# Fitting a nanobody to a thioredoxin

This site on a Halobacteriales thioredoxin mixes oily side chains with charged groups and exposed backbone. A binder must cover the greasy parts while replacing the hydrogen bonds that buried polar atoms would otherwise make with water. All structures and binding effects here come from computation, not experiment.

Target: MTVPELEELVEAEPAVLAEFYSRSCPACDAQEPILGGVAREYEGVVAMVDPGEDFSALSEYGIRSTPSFVRFEEGEPAGTLADGVVGADRLLEFARTGAN

Starting nanobody: EVQLVESGGGLVQAGGSLRLSCAASGFTFRIDETTWYRQAPGKEREWVAAIDSYGNTDYADSVKGRFTISRDNSKNTVYLQMNSLKPEDTAVYYCNVMWYDRGLSLNFYWGQGTQVTVSS

Here is the predicted structure of the unmutated complex.
Amino acid sequence: MTVPELEELVEAEPAVLAEFYSRSCPACDAQEPILGGVAREYEGVVAMVDPGEDFSALSEYGIRSTPSFVRFEEGEPAGTLADGVVGADRLLEFARTGAN
Amino acid sequence: EVQLVESGGGLVQAGGSLRLSCAASGFTFRIDETTWYRQAPGKEREWVAAIDSYGNTDYADSVKGRFTISRDNSKNTVYLQMNSLKPEDTAVYYCNVMWYDRGLSLNFYWGQGTQVTVSS
């Protein structure tokens, strides 16, 4: 989805885990099946966001690499996680609690 | 500390030329690609030109034949030579550097921008 679509989603849903990804990003490719597993288990909504060429949105959320994750709570950003390919257990804990 | 500083902007008459510089310092990783973007007031940021670590270049159709991107590895600096400038080239010009880390994550860093104003 796009950044404007994410902004609409976070206003509509109480809890969102957003992945910011890039094309031509091997770590993002490796992350995708793991994120699919998290999406099936996580209580909130999981979104895959391609910021495209809108890097000011990445700056707004403090994102300097992909893949990166932002946790949203009640429409507000509530934490960021970026550490290459993130395993399912760690990502799920981050989505639920903000724990890094 | 990582820094990326654009310079060389200014006011120029239509048909004129400017050379922008994007000087990188404090990077401990090899930069894989440097890209120029521009953003005019009220418009979305537009991709302009790119150069990779092998010297391959690519250009937006709107600037092909007028702009040339180049790199001086000894100065860790990328240049954008802008010839035959038009009023529609007026924008803030940003450089972006990109590199892959050992985990194959894509990393990037933006400069602060330099203003280019082309008068008719």

Numbering is sequential along each chain, not by an antibody scheme. Every mutation is in the binder and is judged against the template, the best design so far.

Initially, the binder's CDR3 loop makes most contacts. Its Leu104, Leu106 and Phe108 form backbone-to-backbone hydrogen bonds with target Ala27, Thr66 and Arg64, respectively.

## Mutant 1

Problem: With Tyr100His, is the binder predicted to hold the target any differently?

Solution: Not really; about the same. Binder Tyr100 hydrogen-bonds to the backbone of target Ser24 and rests against target Pro26. The smaller histidine keeps the bond but loses the proline contact, apparently at little cost. The template stays.

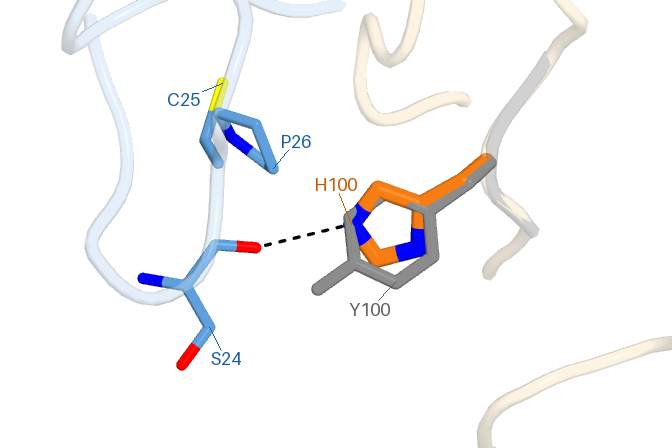
Tyr100His near target Ser24, Cys25 and Pro26, with the old side chain gray, the new orange and target residues blue. Each close-up shows one of several predicted models, with close polar atoms joined by dashes; the text counts only contacts that most of the models share.

## Mutant 2

Problem: Is Tyr100Phe + Leu104Ile + Phe108Trp predicted to bind worse than the template?

Solution: Yes, far worse, and no reliable complex emerges. In the template, binder Leu104 covers target Pro26, while binder Phe108 nestles among target Phe55, Leu58, Ile63, Arg64 and Ser65. Reshaping both may spoil the fit, but no single mutation can be blamed.

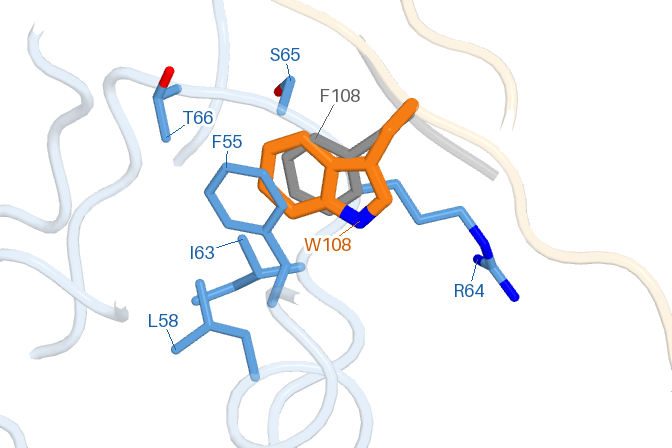
Phe108Trp beside target Phe55, Leu58 and Arg64.

## Mutant 3

Problem: Should we expect Tyr100Gly + Leu106Ile + Phe108Leu to boost binding?

Solution: No, expect a steep decline, with no dependable placement. The binder gives up two aromatic rings and reshapes the leucine lying against target Cys25. Lost contact surface is a plausible cause.

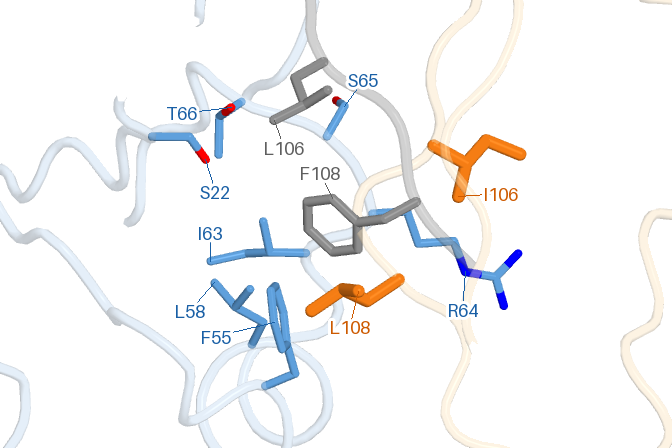
Phe108Leu and Leu106Ile near target Ser22, Phe55 and Thr66.

## Mutant 4

Problem: Does Ser105Ile + Leu106Tyr + Phe108Lys lose predicted affinity?

Solution: Yes, a great deal, and its position is uncertain. Lysine brings charge to the largely oily patch around target Phe55, while binder positions 105 and 106 grow bulkier. Any of these could hurt.

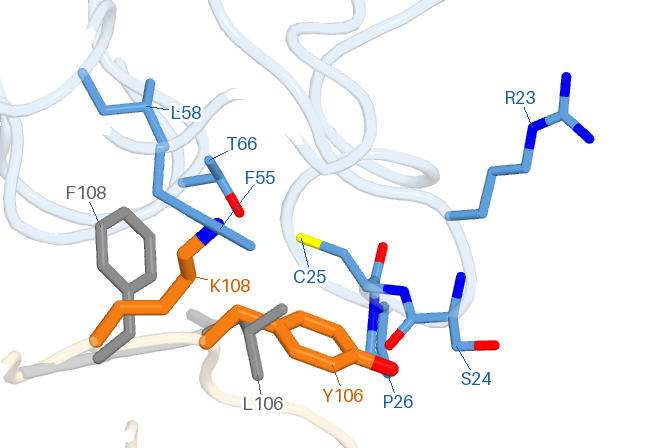
Phe108Lys and Leu106Tyr near target Cys25, Phe55 and Leu58.

## Mutant 5

Problem: Does swapping in Tyr100Asn + Phe108Tyr change the modelled hold?

Solution: Yes, it weakens drastically, leaving no convincing arrangement. Asparagine removes the ring beside target Pro26, and the new tyrosine adds a hydroxyl that may lack a partner near target Leu58. Their effects cannot be separated.

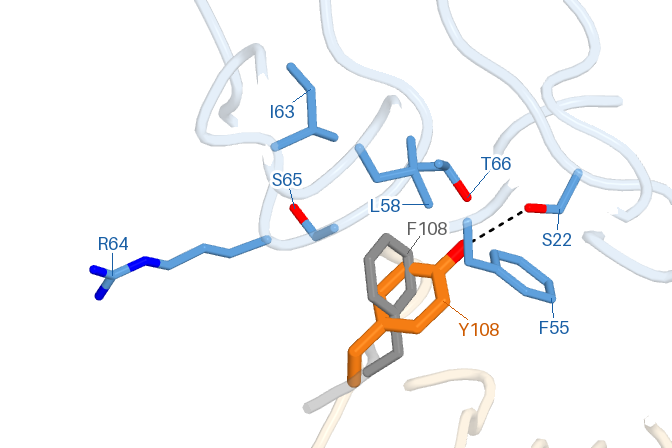
Phe108Tyr beside target Phe55, Leu58 and Ile63.

## Mutant 6

Problem: Is Gly103Leu + Ser105Phe + Phe108Trp a poorer binder by prediction?

Solution: Yes, much poorer, with no trustworthy structure. Binder Gly103 only grazes target Ala27, and binder Ser105 brushes target Ala27, Thr66, Pro67 and Gly84. Light contact need not mean spare room, so three enlargements may crowd the loop.

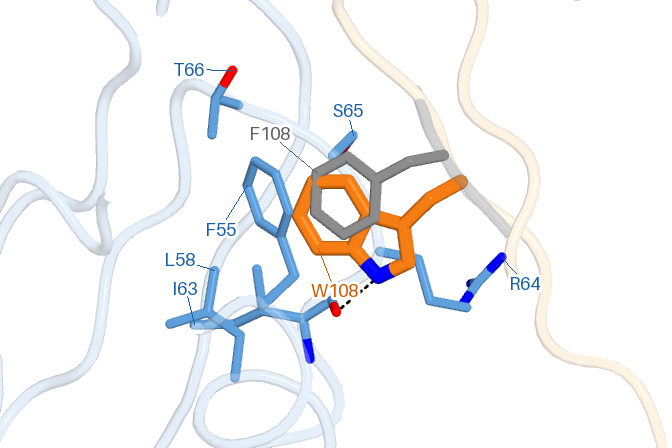
Phe108Trp near target Phe55, Ile63 and Ser65.

## Mutant 7

Problem: Should we expect a boost from Glu33Arg + Met98Gln + Tyr100Phe?

Solution: Yes, a boost is likely. Binder positions 33 and 98 previously make no steady contact; now Arg33 lightly touches target Glu53 and Gln98 skims target Phe55. Binder Phe100 loses the hydrogen bond to target Ser24 but stays against target Pro26, and binder Trp47 meets target Glu53.

Turning a negative charge positive near a glutamate plausibly helps, though the credit is shared. This becomes the template.

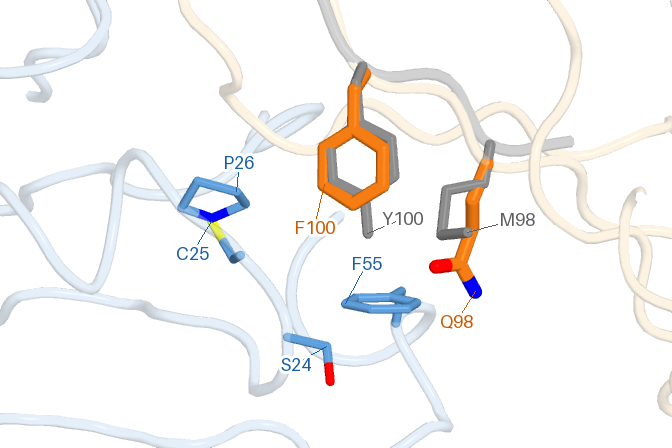
Tyr100Phe and Met98Gln with target Ser24, Pro26 and Phe55.

## Mutant 8

Problem: Does Ser105Pro cost the binder predicted affinity?

Solution: Yes, heavily, and no credible complex forms. The serine's contacts are faint, but it lies between two binder residues that hydrogen-bond to target backbone. Proline's rigid ring probably distorts this stretch.

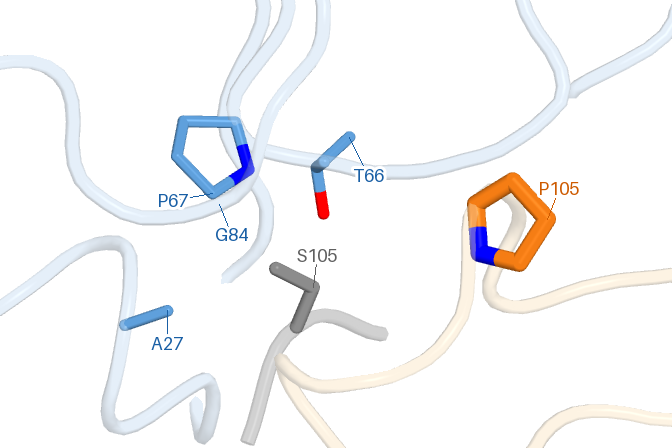
Ser105Pro near target Ala27, Thr66, Pro67 and Gly84.

## Mutant 9

Problem: With Asn96Leu + Leu104Gly, does the computed grip change?

Solution: Yes, it tightens. Binder Leu96 presses against target Phe55, which asparagine hardly reaches, and an oily side chain suits that ring. Binder Gly104 gives up target Pro26 but keeps its backbone bond to target Ala27.

Elsewhere, binder Arg33 forms a salt bridge with target Glu53, and binder Tyr37 bonds to the backbone of target Phe55 and contacts target Ser56. Binder Trp47 and Trp110 lose their contacts. Neither mutation is isolated, and both enter the template.

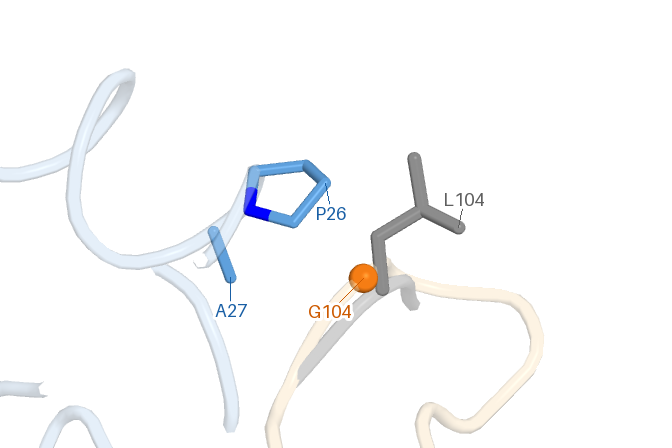
Leu104Gly beside target Pro26 and Ala27.

## Mutant 10

Problem: Is Phe100Tyr + Gly104Ala + Phe108Trp predicted to bind worse?

Solution: No, it is comparable. Binder Tyr100 regains the bond to target Ser24, binder Ala104 reaches target Pro26, and binder Trp108 extends to target Ile63 and Thr66. Binder Trp47, Gln98 and Trp110 gain contacts, while Tyr37 loses those with target Phe55 and Ser56.

Gains and losses may cancel. Tryptophan can evidently fit at 108, so it need not be the culprit in mutants 2 and 6. The template stays.

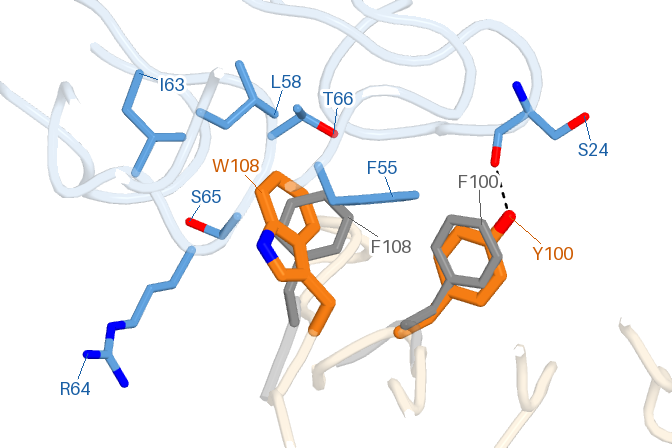
Phe108Trp and Phe100Tyr with target Ser24, Phe55 and Thr66.

## Mutant 11

Problem: Should Leu96Asn + Phe100Ile + Leu106Pro be expected to improve binding?

Solution: No, expect a sharp fall and an unresolved complex. Both binder leucines contact target Phe55 in the template, and binder Phe100 covers target Ser24, Cys25 and Pro26. Proline also lacks an amide hydrogen, which may disrupt backbone pairing with target Thr66.

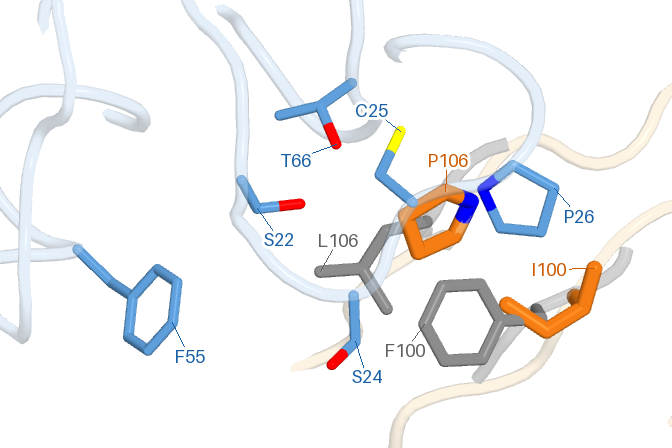
Leu106Pro and Phe100Ile near target Cys25, Pro26 and Thr66.

## Mutant 12

Problem: Does Phe100Asp + Phe108Arg lose modelled affinity?

Solution: Yes, severely, and it cannot be placed reliably. Charges replace the rings facing target Pro26 and Phe55. Stripping water from them probably costs more than these surfaces repay.

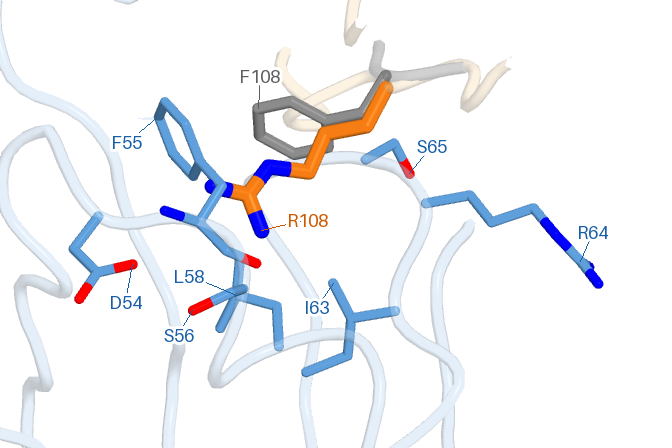
Phe108Arg near target Phe55, Leu58 and Arg64.

## Mutant 13

Problem: Does swapping in Leu96Phe + Leu106Ile + Phe108Leu alter the predicted hold?

Solution: Yes, it loosens greatly, with no clear docking position. All three binder positions contact target Phe55 in the template, and all remain hydrophobic. Shape therefore seems to matter as well as greasiness.

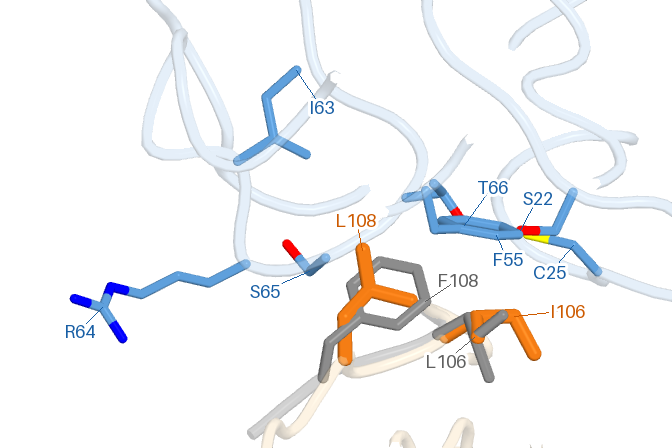
Phe108Leu and Leu106Ile near target Cys25, Phe55 and Ile63.

## Mutant 14

Problem: Is Leu96Lys + Gly104Asp + Ser105Leu computed to bind worse?

Solution: Yes, far worse, without a dependable structure. Lysine replaces an oily partner of target Phe55, aspartate brings charge near target Ala27, and leucine enlarges binder position 105. Each is a possible liability.

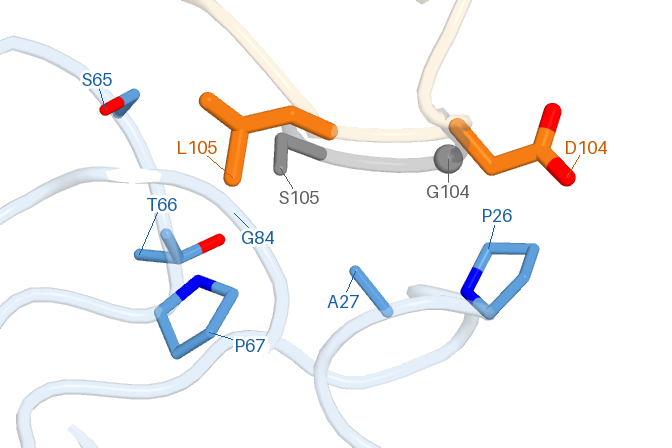
Ser105Leu and Gly104Asp near target Pro26, Ala27 and Pro67.

## Mutant 15

Problem: Should we expect Phe108Pro to strengthen binding?

Solution: No, expect a large decline, with the placement left in doubt. Proline removes both the aromatic ring beside target Phe55 and Leu58 and the amide hydrogen available for pairing with target Arg64. Either loss could explain it.

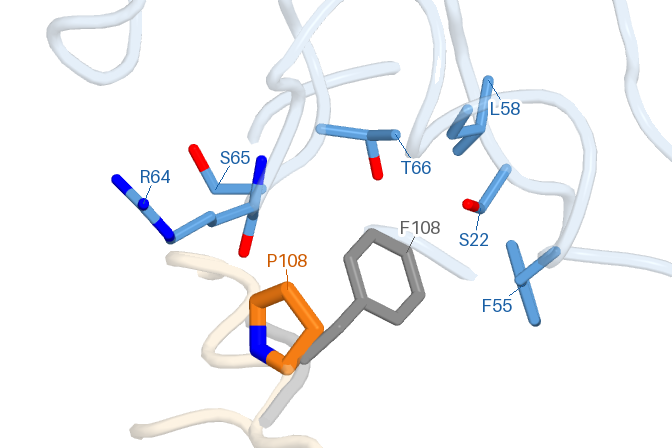
Phe108Pro beside target Phe55, Leu58 and Arg64.

## Mutant 16

Problem: Does Gly104Lys + Ser105Gly + Phe108Tyr give up predicted affinity?

Solution: Yes, by a wide margin, and no firm arrangement appears. The binder gains charge near target Ala27, loop flexibility and a hydroxyl near target Phe55. Tyr108 also features in mutant 5, making it suspect, but neither mutant isolates it.

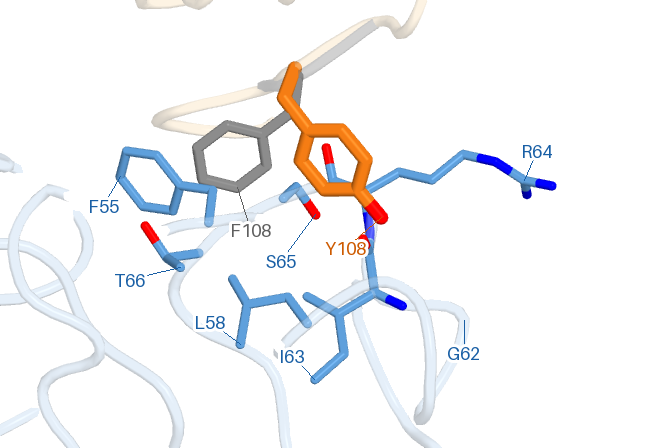
Phe108Tyr near target Phe55, Leu58 and Gly62.

## Mutant 17

Problem: With Leu106His, is the binder predicted to hold on any differently?

Solution: Yes, it holds better. Binder Leu106 leans on target Phe55; histidine instead lies against target Ser22 and hydrogen-bonds to it, keeping the backbone bond to target Thr66. A compact polar ring seems to suit this serine.

Binder Gln98 and Trp110 now contact target Phe55, while binder Tyr37 loses its backbone partner there and, like binder Arg45, leaves target Ser56. This becomes the template.

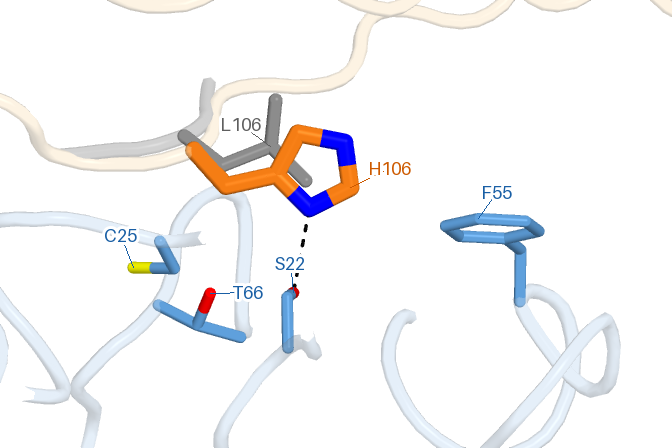
Leu106His with target Ser22, Cys25, Phe55 and Thr66.

## What this target wants

Mutant 17 is the best design overall, carrying Glu33Arg + Asn96Leu + Met98Gln + Tyr100Phe + Leu104Gly + Leu106His. It is predicted to bind far better than the start, with moderate confidence in its interface.

Final nanobody: EVQLVESGGGLVQAGGSLRLSCAASGFTFRIDRTTWYRQAPGKEREWVAAIDSYGNTDYADSVKGRFTISRDNSKNTVYLQMNSLKPEDTAVYYCLVQWFDRGGSHNFYWGQGTQVTVSS

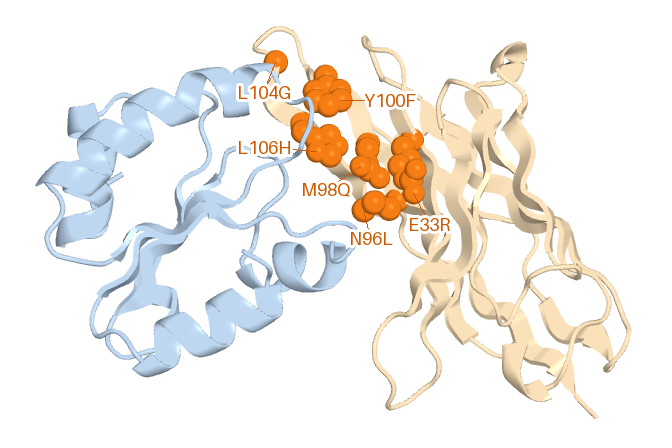
The final complex, with the target pale blue, the binder pale orange and side chains that differ from the start as orange spheres.

The predictions favor surrounding target Phe55 with uncharged binder side chains: Leu96, Gln98, Phe108 and Trp110, which also hydrogen-bonds to target Ser59. They favor a ring at binder position 100 beside target Pro26, a small residue at 104, serine at 105, and histidine at 106 facing target Ser22. Target Glu53 pairs with binder Arg33, supported by binder Trp47 and a hydrogen bond from binder Tyr37 to its backbone.

The backbone bonds from binder positions 104, 106 and 108 persist in every template and appear worth preserving. Proline at 105 or 108 is clearly disfavored. Charge at 96, 100, 104 or 108 and bulk at 105 also look risky, though that evidence comes only from combined mutations.